A binder for the YdeI/OmpD-associated bacteriocin-protection protein from Actinomycetes faces a mixed surface, where nonpolar side chains lie among histidines and charged groups. It has to cover the oily parts without leaving the polar ones short of partners. Nothing here is measured: the structures and the binding outcomes are all predictions.

Target: MTDVSTPDVGTFAPRTTADWRDWLARNGRSEKEIWLIIHHKDSGTPSPRYHEAIEQALCFGWIDGLHRKHDADSSRLRFTPATRAARGAG

Starting binder, an 85-residue minibinder: NKLEILEEIEEYVRKNAKSAEGVKKSAKELKKIFQKYFPGFNDSKLDFFEEIINEEVDEFDDEEEFKSLGKSMIPIFKFFILRQQ

This is the structural model for those sequences.
């Protein structure tokens, strides 16, 4: 394990909602987006449910709502800081 | 005004989000309620959110899961409501 991160940086596949919340707490002030990999419930891979991930993101002022298929058993959701005032995007 | 909208949304979810059908109905209705109060708002994020909820609910079998999913919709709509002028 020489490189923990990949060149497709900005993806994260938490095993639990707590892992996602911890990521948000550690990174929510410094990162500008993340693609969260969510495995479907019937995939057998531990993962938060979509609604759990969204709820936690909102607690930190994050949401963007983009949803893409990742593979047959998973999707990816893009989260960004959701308020324009918090980001200063203008 | 915003408190009235939030109360309407919360009441609808509490009454209806107890089954897969109820959750899907709630996601659709909450979007309609939002659009009723903010008719100039055409936010694909609400449409995308409904799509996500509709996909997720099919994975659940338990009433507590349906209720939890329903309750999660409230803070999402609250977020959009509070951003309106």
């Amino acid at each position: 394990m020489t490189d923990v991160s990949t060149p497709d940086v900005g993806t994260f596949a938490p095993r639990t909602t707590a892992d996602w919340r911890d990521w948000l707490a550690r990174n929510g002030r410094s990162e500008k987006e993340i693609w969260l990999i969510i495995h479907h419930k019937d995939s057998g891979t531990p993962s938060p449910r979509y609604h759990e991930a969204i709820e936690q993101a909102l607690c930190f002022g994050w949401i963007d709502g983009l949803h893409r298929k990742h593979d047959a058993d998973s999707s990816r959701l893009r989260f960004t800081p959701a308020t324009r005032a918090a980001r200063g995007a203008g | 005004n915003k408190l009235e909208i939030l109360e309407e949304i919360e009441e609808y979810v509490r009454k209806n989000a107890k089954s897969a059908e109820g959750v899907k109905k709630s996601a659709k209705e909450l979007k309609k309620i939002f659009q009723k109060y903010f008719p100039g708002f055409n936010d694909s994020k609400l449409d995308f959110f409904e799509e996500i909820i509709n996909e997720e609910v099919d994975e659940f079998d338990d009433e507590e899961e349906f209720k939890s999913l329903g309750k999660s919709m409230i803070p999402i709509f609250k977020f959009f409501i509070l951003r309106q002028q």

## Positions 56 and 69

Binder Glu56 hydrogen-bonds to the backbone of target Tyr50 and His51 and to the His51 side chain, which binder Leu69 also touches. What does E56K+L69E do?

Predicted affinity falls, and no reliable pose emerges. Lysine cannot accept those hydrogen bonds, a plausible cause, though either substitution could be responsible.

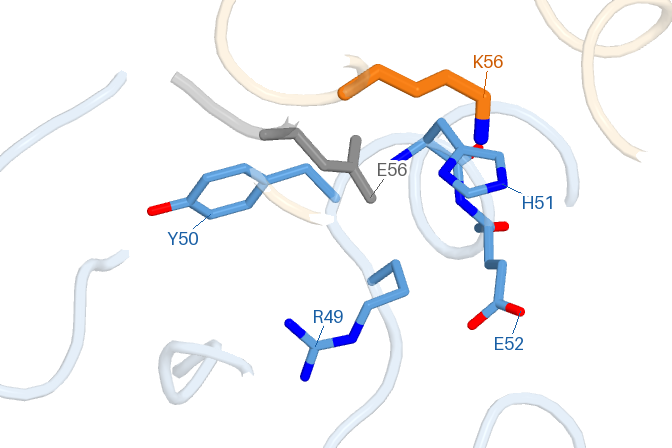
E56K on the earlier pose, near target Arg49, Tyr50 and His51, with the old side chain gray, the new one orange and target residues blue. These views use one predicted model apiece and draw its polar contacts as dashes; the text goes by what most predictions agree on, which may be fewer bonds.

## Position 69

Does L69Y, offering a ring where leucine meets target His51, improve matters?

The mutant ranks lower, and its placement is uncertain. Tyrosine may be too bulky here.

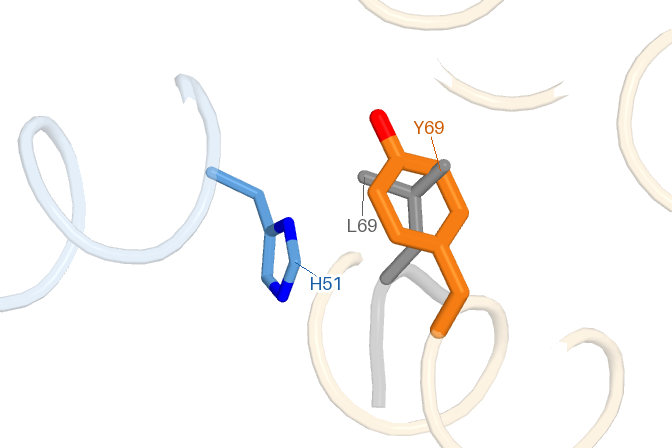
L69Y beside target His51.

## Positions 52 and 75

Binder Ile52 rests against target Tyr50 and His67, while binder Pro75 only grazes target Leu58. How does I52W+P75W fare?

It is a poorer predicted binder, with no dependable pose. One or both indole rings may crowd the interface.

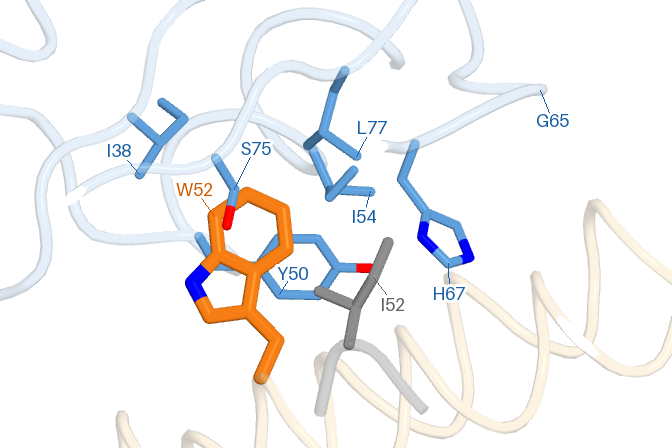
I52W among target Tyr50, Ile54, His67 and Leu77.

## Positions 52 and 79

I52T+F79D changes the same isoleucine along with binder Phe79, which contacts target Leu58, Ile63 and Ala82. What follows?

The pair is expected to reduce affinity, and the model cannot settle on a pose. Both new side chains are short and polar, so lost nonpolar contact is a likely cost.

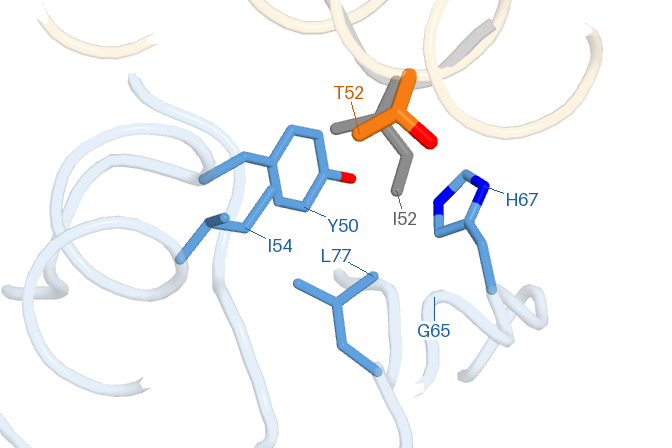
I52T on the earlier pose, near target Tyr50, Ile54 and His67.

## Position 59

Binder Glu59 lies against target His40 and Lys41, hydrogen-bonds with Lys41 and forms a salt bridge with Arg49. What happens with E59R?

Predicted affinity drops and the pose becomes doubtful. Arginine probably trades attraction for repulsion in this basic loop.

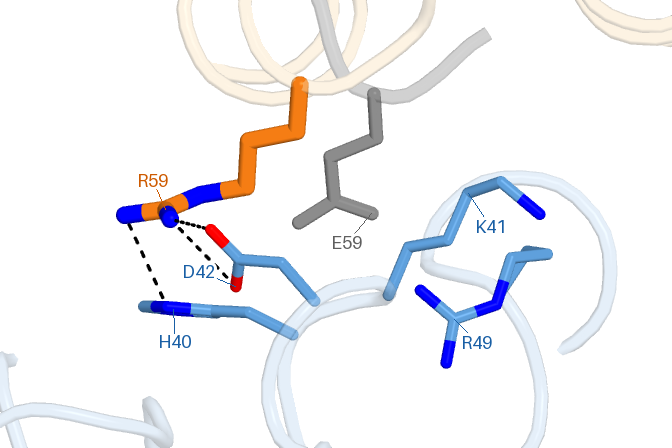
E59R near target His40, Lys41 and Arg49.

## Positions 59 and 69

What about E59W+L69S, which replaces that glutamate and the leucine on target His51?

This mutant ranks lower and lacks a trustworthy pose. Tryptophan cannot form the salt bridge and serine offers little packing, so either may contribute.

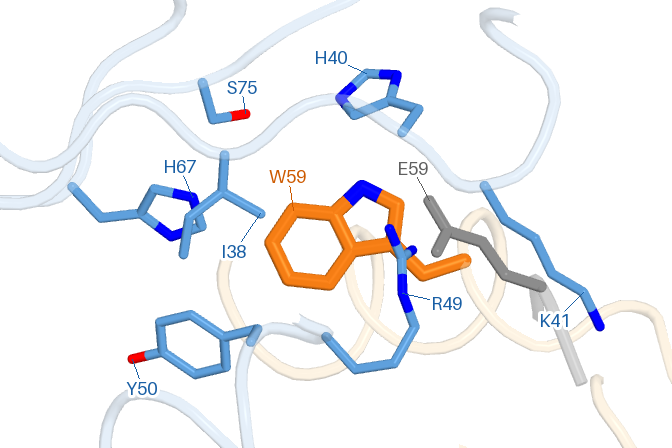
E59W near target His40, Lys41 and Arg49.

## Position 65

Binder Glu65, in helix 4, forms a salt bridge with target Lys41. How does E65P compare?

It makes a poorer predicted binder, with no clear placement. Proline removes the charge and may also disturb the helix.

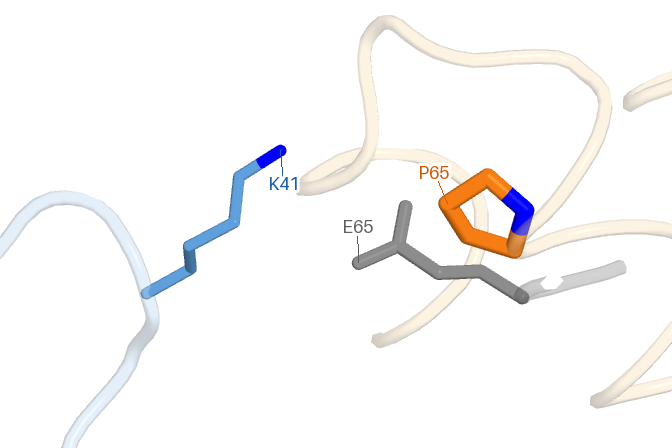
E65P beside target Lys41.

## Positions 69 and 79

L69D+F79L alters the binder's contact with target His51 and the ring lying on target Leu58 and Ile63. Does affinity rise or fall?

Predicted affinity falls, leaving no credible pose. Aspartate may cover His51 less well than leucine, but the two effects cannot be separated.

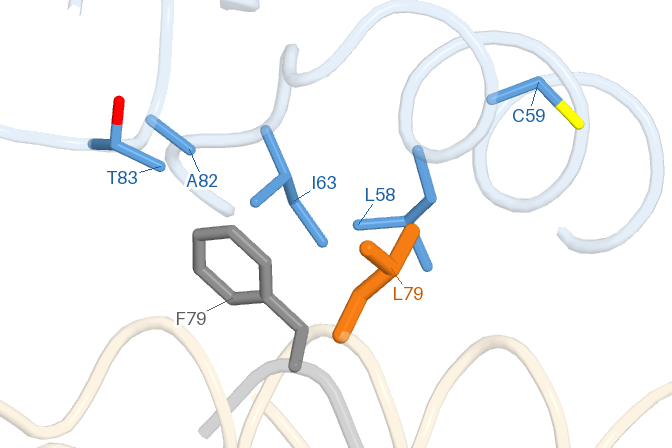
F79L on the earlier pose, near target Leu58, Cys59 and Ile63.

## Positions 56 and 69 again

Binder Glu56 and Leu69 both meet target His51. What comes of E56Q+L69Y?

The mutant ranks lower, its pose unresolved. Since L69Y does so alone, this says little about glutamine.

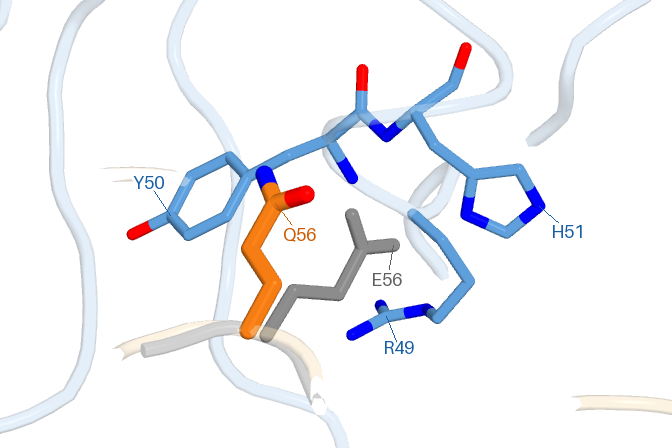
E56Q on the earlier pose, near target Arg49, Tyr50 and His51.

## Position 76

Binder Ile76 sits against target Ile54 and Leu58. What is the effect of I76N?

It is expected to reduce affinity, and no firm pose results. An amide probably suits these nonpolar neighbours poorly.

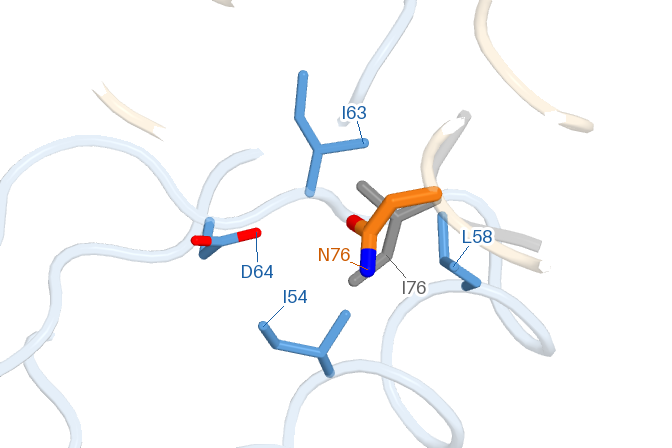
I76N near target Ile54 and Leu58.

## Position 79

The starting binder is still the best design so far. What does F79K do to it, replacing the ring on target Leu58, Ile63 and Ala82?

Predicted affinity rises sharply, and F79K is carried forward. Binder Lys79 lies along target Leu58 and Cys59 and forms a salt bridge with target Glu55. Lysine likely suits this boundary because its long hydrocarbon stem can pack while its tip reaches the acid. Elsewhere, binder Phe48 gains target Phe79, while binder Glu56 and Phe60 stop packing against target Arg49.

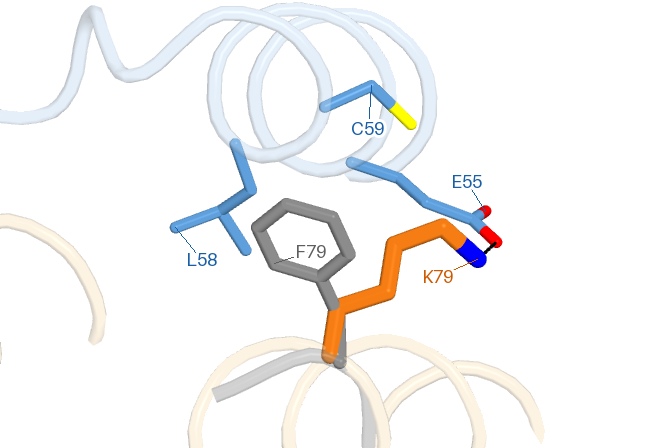
F79K near target Glu55, Leu58 and Cys59, with the old binder laid onto the new pose.

## Positions 48 and 69

Binder Phe48 now covers target Gly65, Leu66 and Phe79, and binder Leu69 still touches target His51. How does F48L+L69M compare?

It ranks far lower, with no convincing pose. Leucine may not cover the strand as a flat ring does, although methionine could share the blame.

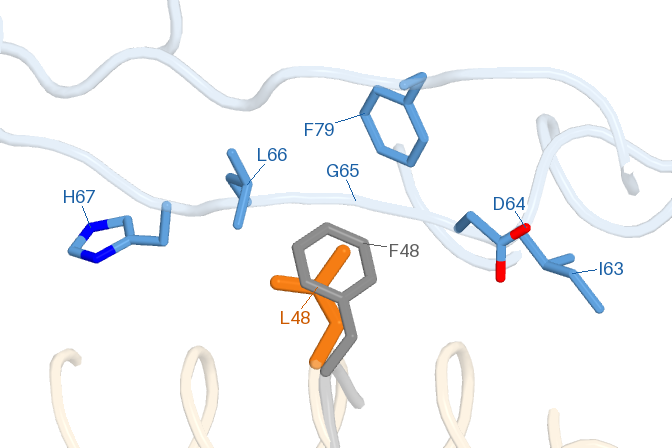
F48L on the earlier pose, near target Gly65, Leu66 and Phe79.

## Positions 45 and 60

Binder Lys45 touches target Ile63 and pairs with Asp64, while binder Phe60 leans on target Lys41. What does K45F+F60Y bring?

The mutant is a better predicted binder and becomes the best design so far. Phe45 gives up the salt bridge but contacts target Ile54 as well as Ile63, and Tyr60 stays on Lys41. Added nonpolar burial may explain the gain, though neither substitution is tested alone.

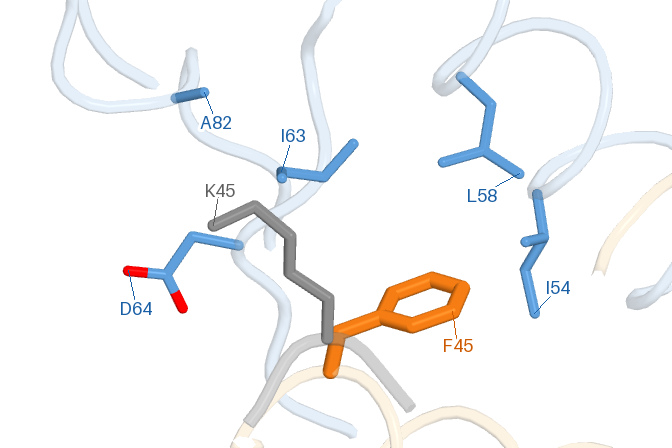
K45F near target Ile54, Ile63 and Asp64.

## Positions 48 and 60

Binder Phe48 now touches target Ile54, Gly65, Leu66, His67, Leu77 and Phe79, with binder Tyr60 on target Lys41. What happens with F48M+Y60F?

Predicted affinity falls steeply. Met48 keeps these neighbours except His67, and Phe60 remains on Lys41. Binder Glu56 loses its hydrogen bond to the target Tyr50 backbone, and binder Lys79 leaves target Leu58. The ring at 48 may steady the wider interface, but the lost hydroxyl at 60 could also matter.

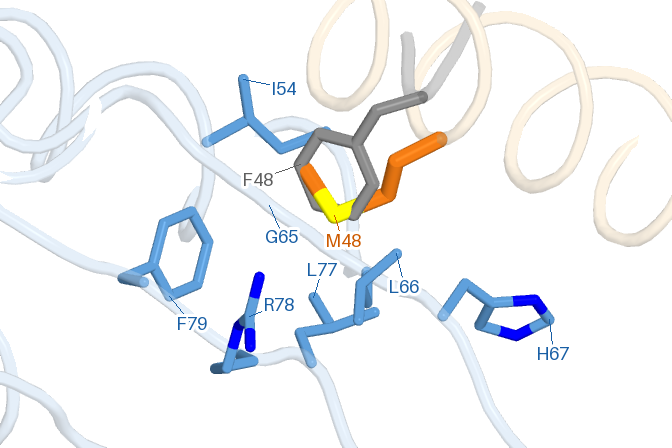
F48M among target Ile54, Gly65, Leu66, His67 and Phe79.

## Positions 45 and 48

Binder Phe45 and Phe48 both meet target Ile54, with Phe45 also on Ile63 and Phe48 along the strands. How does F45W+F48S fare?

It is a much poorer predicted binder. The pose shifts, Trp45 moves onto target Gly65, and Ser48 merely brushes target His67. Both positions lose Ile54, as does binder Ile52, suggesting that the nonpolar cluster comes apart.

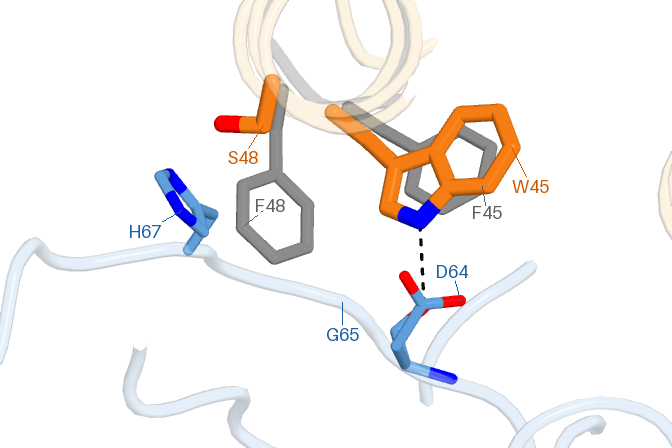
F48S+F45W near target Asp64, Gly65 and His67, with the old binder laid onto the new pose.

## Positions 42 and 52

Binder Asn42, in a loop, has no lasting target contact, while binder Ile52 touches target Tyr50, Ile54, His67 and Leu77. What does N42D+I52L do?

The pair is expected to enhance affinity, and both substitutions are kept. Leu52 has the same neighbours and Asp42 still has no steady partner, so contacts do not explain the gain. Leucine's greater preference for helices is one possibility.

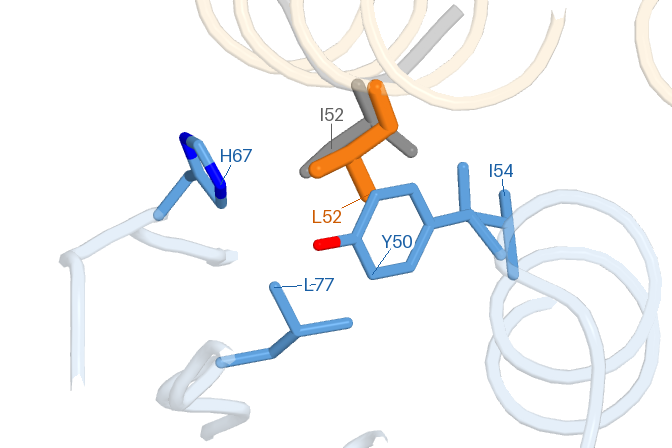
I52L among target Tyr50, Ile54, His67 and Leu77.

## Positions 55 and 59

Binder Glu55 rests on target Tyr50 and His67, and binder Glu59 still pairs with target Arg49. What is the result of E55D+E59K?

The mutant ranks far lower and cannot be placed reliably. As with E59R, a positive charge facing the basic loop is a likely cause, though the shorter aspartate may add to it.

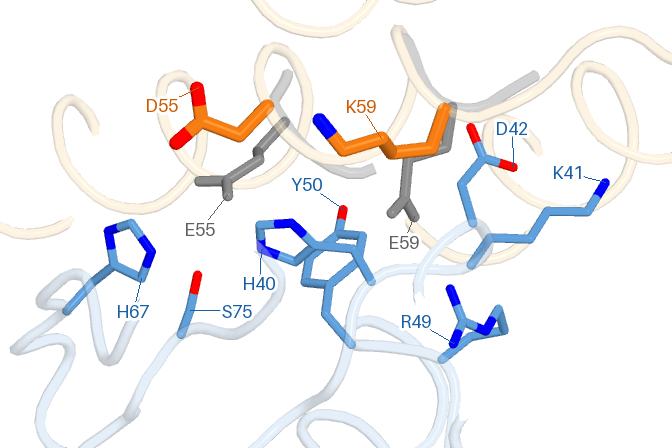
E59K+E55D near target Lys41, Arg49, Tyr50 and His67.

## What the target asks of a binder

The best design overall carries N42D+K45F+I52L+F60Y+F79K. It ranks far above the start, and its interface is predicted with confidence.

Final binder: NKLEILEEIEEYVRKNAKSAEGVKKSAKELKKIFQKYFPGFDDSFLDFFEELINEEVDEYDDEEEFKSLGKSMIPIFKKFILRQQ

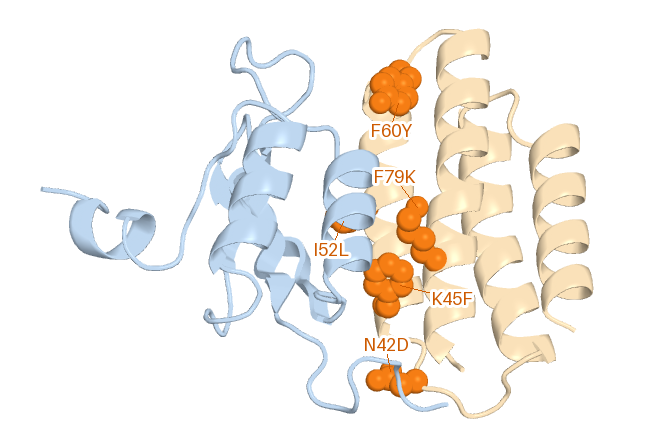
The final complex, with the target pale blue, the binder pale orange and the side chains that differ from the start as orange spheres.

The predictions favor a nonpolar centre, with binder Phe45, Phe48 and Leu52 gathered around target Ile54 and reaching Ile63 and the neighbouring strands. The support for these residues comes from paired substitutions, so their individual shares are uncertain. The clearest single gain is lysine at binder position 79, which packs on target Leu58 and pairs with target Glu55.

Around that centre, the models favor glutamates at binder positions 59 and 65, facing target Arg49 and Lys41, and at 56, accepting hydrogen bonds from target Tyr50 and His51. Binder Leu69 and Ile76 supply medium-sized nonpolar contacts, both on target His51 in the final design. The predictions argue against a positive charge at 59, proline at 65, tyrosine at 69 and asparagine at 76, and every mutant that gives up the ring at 48 ranks far lower.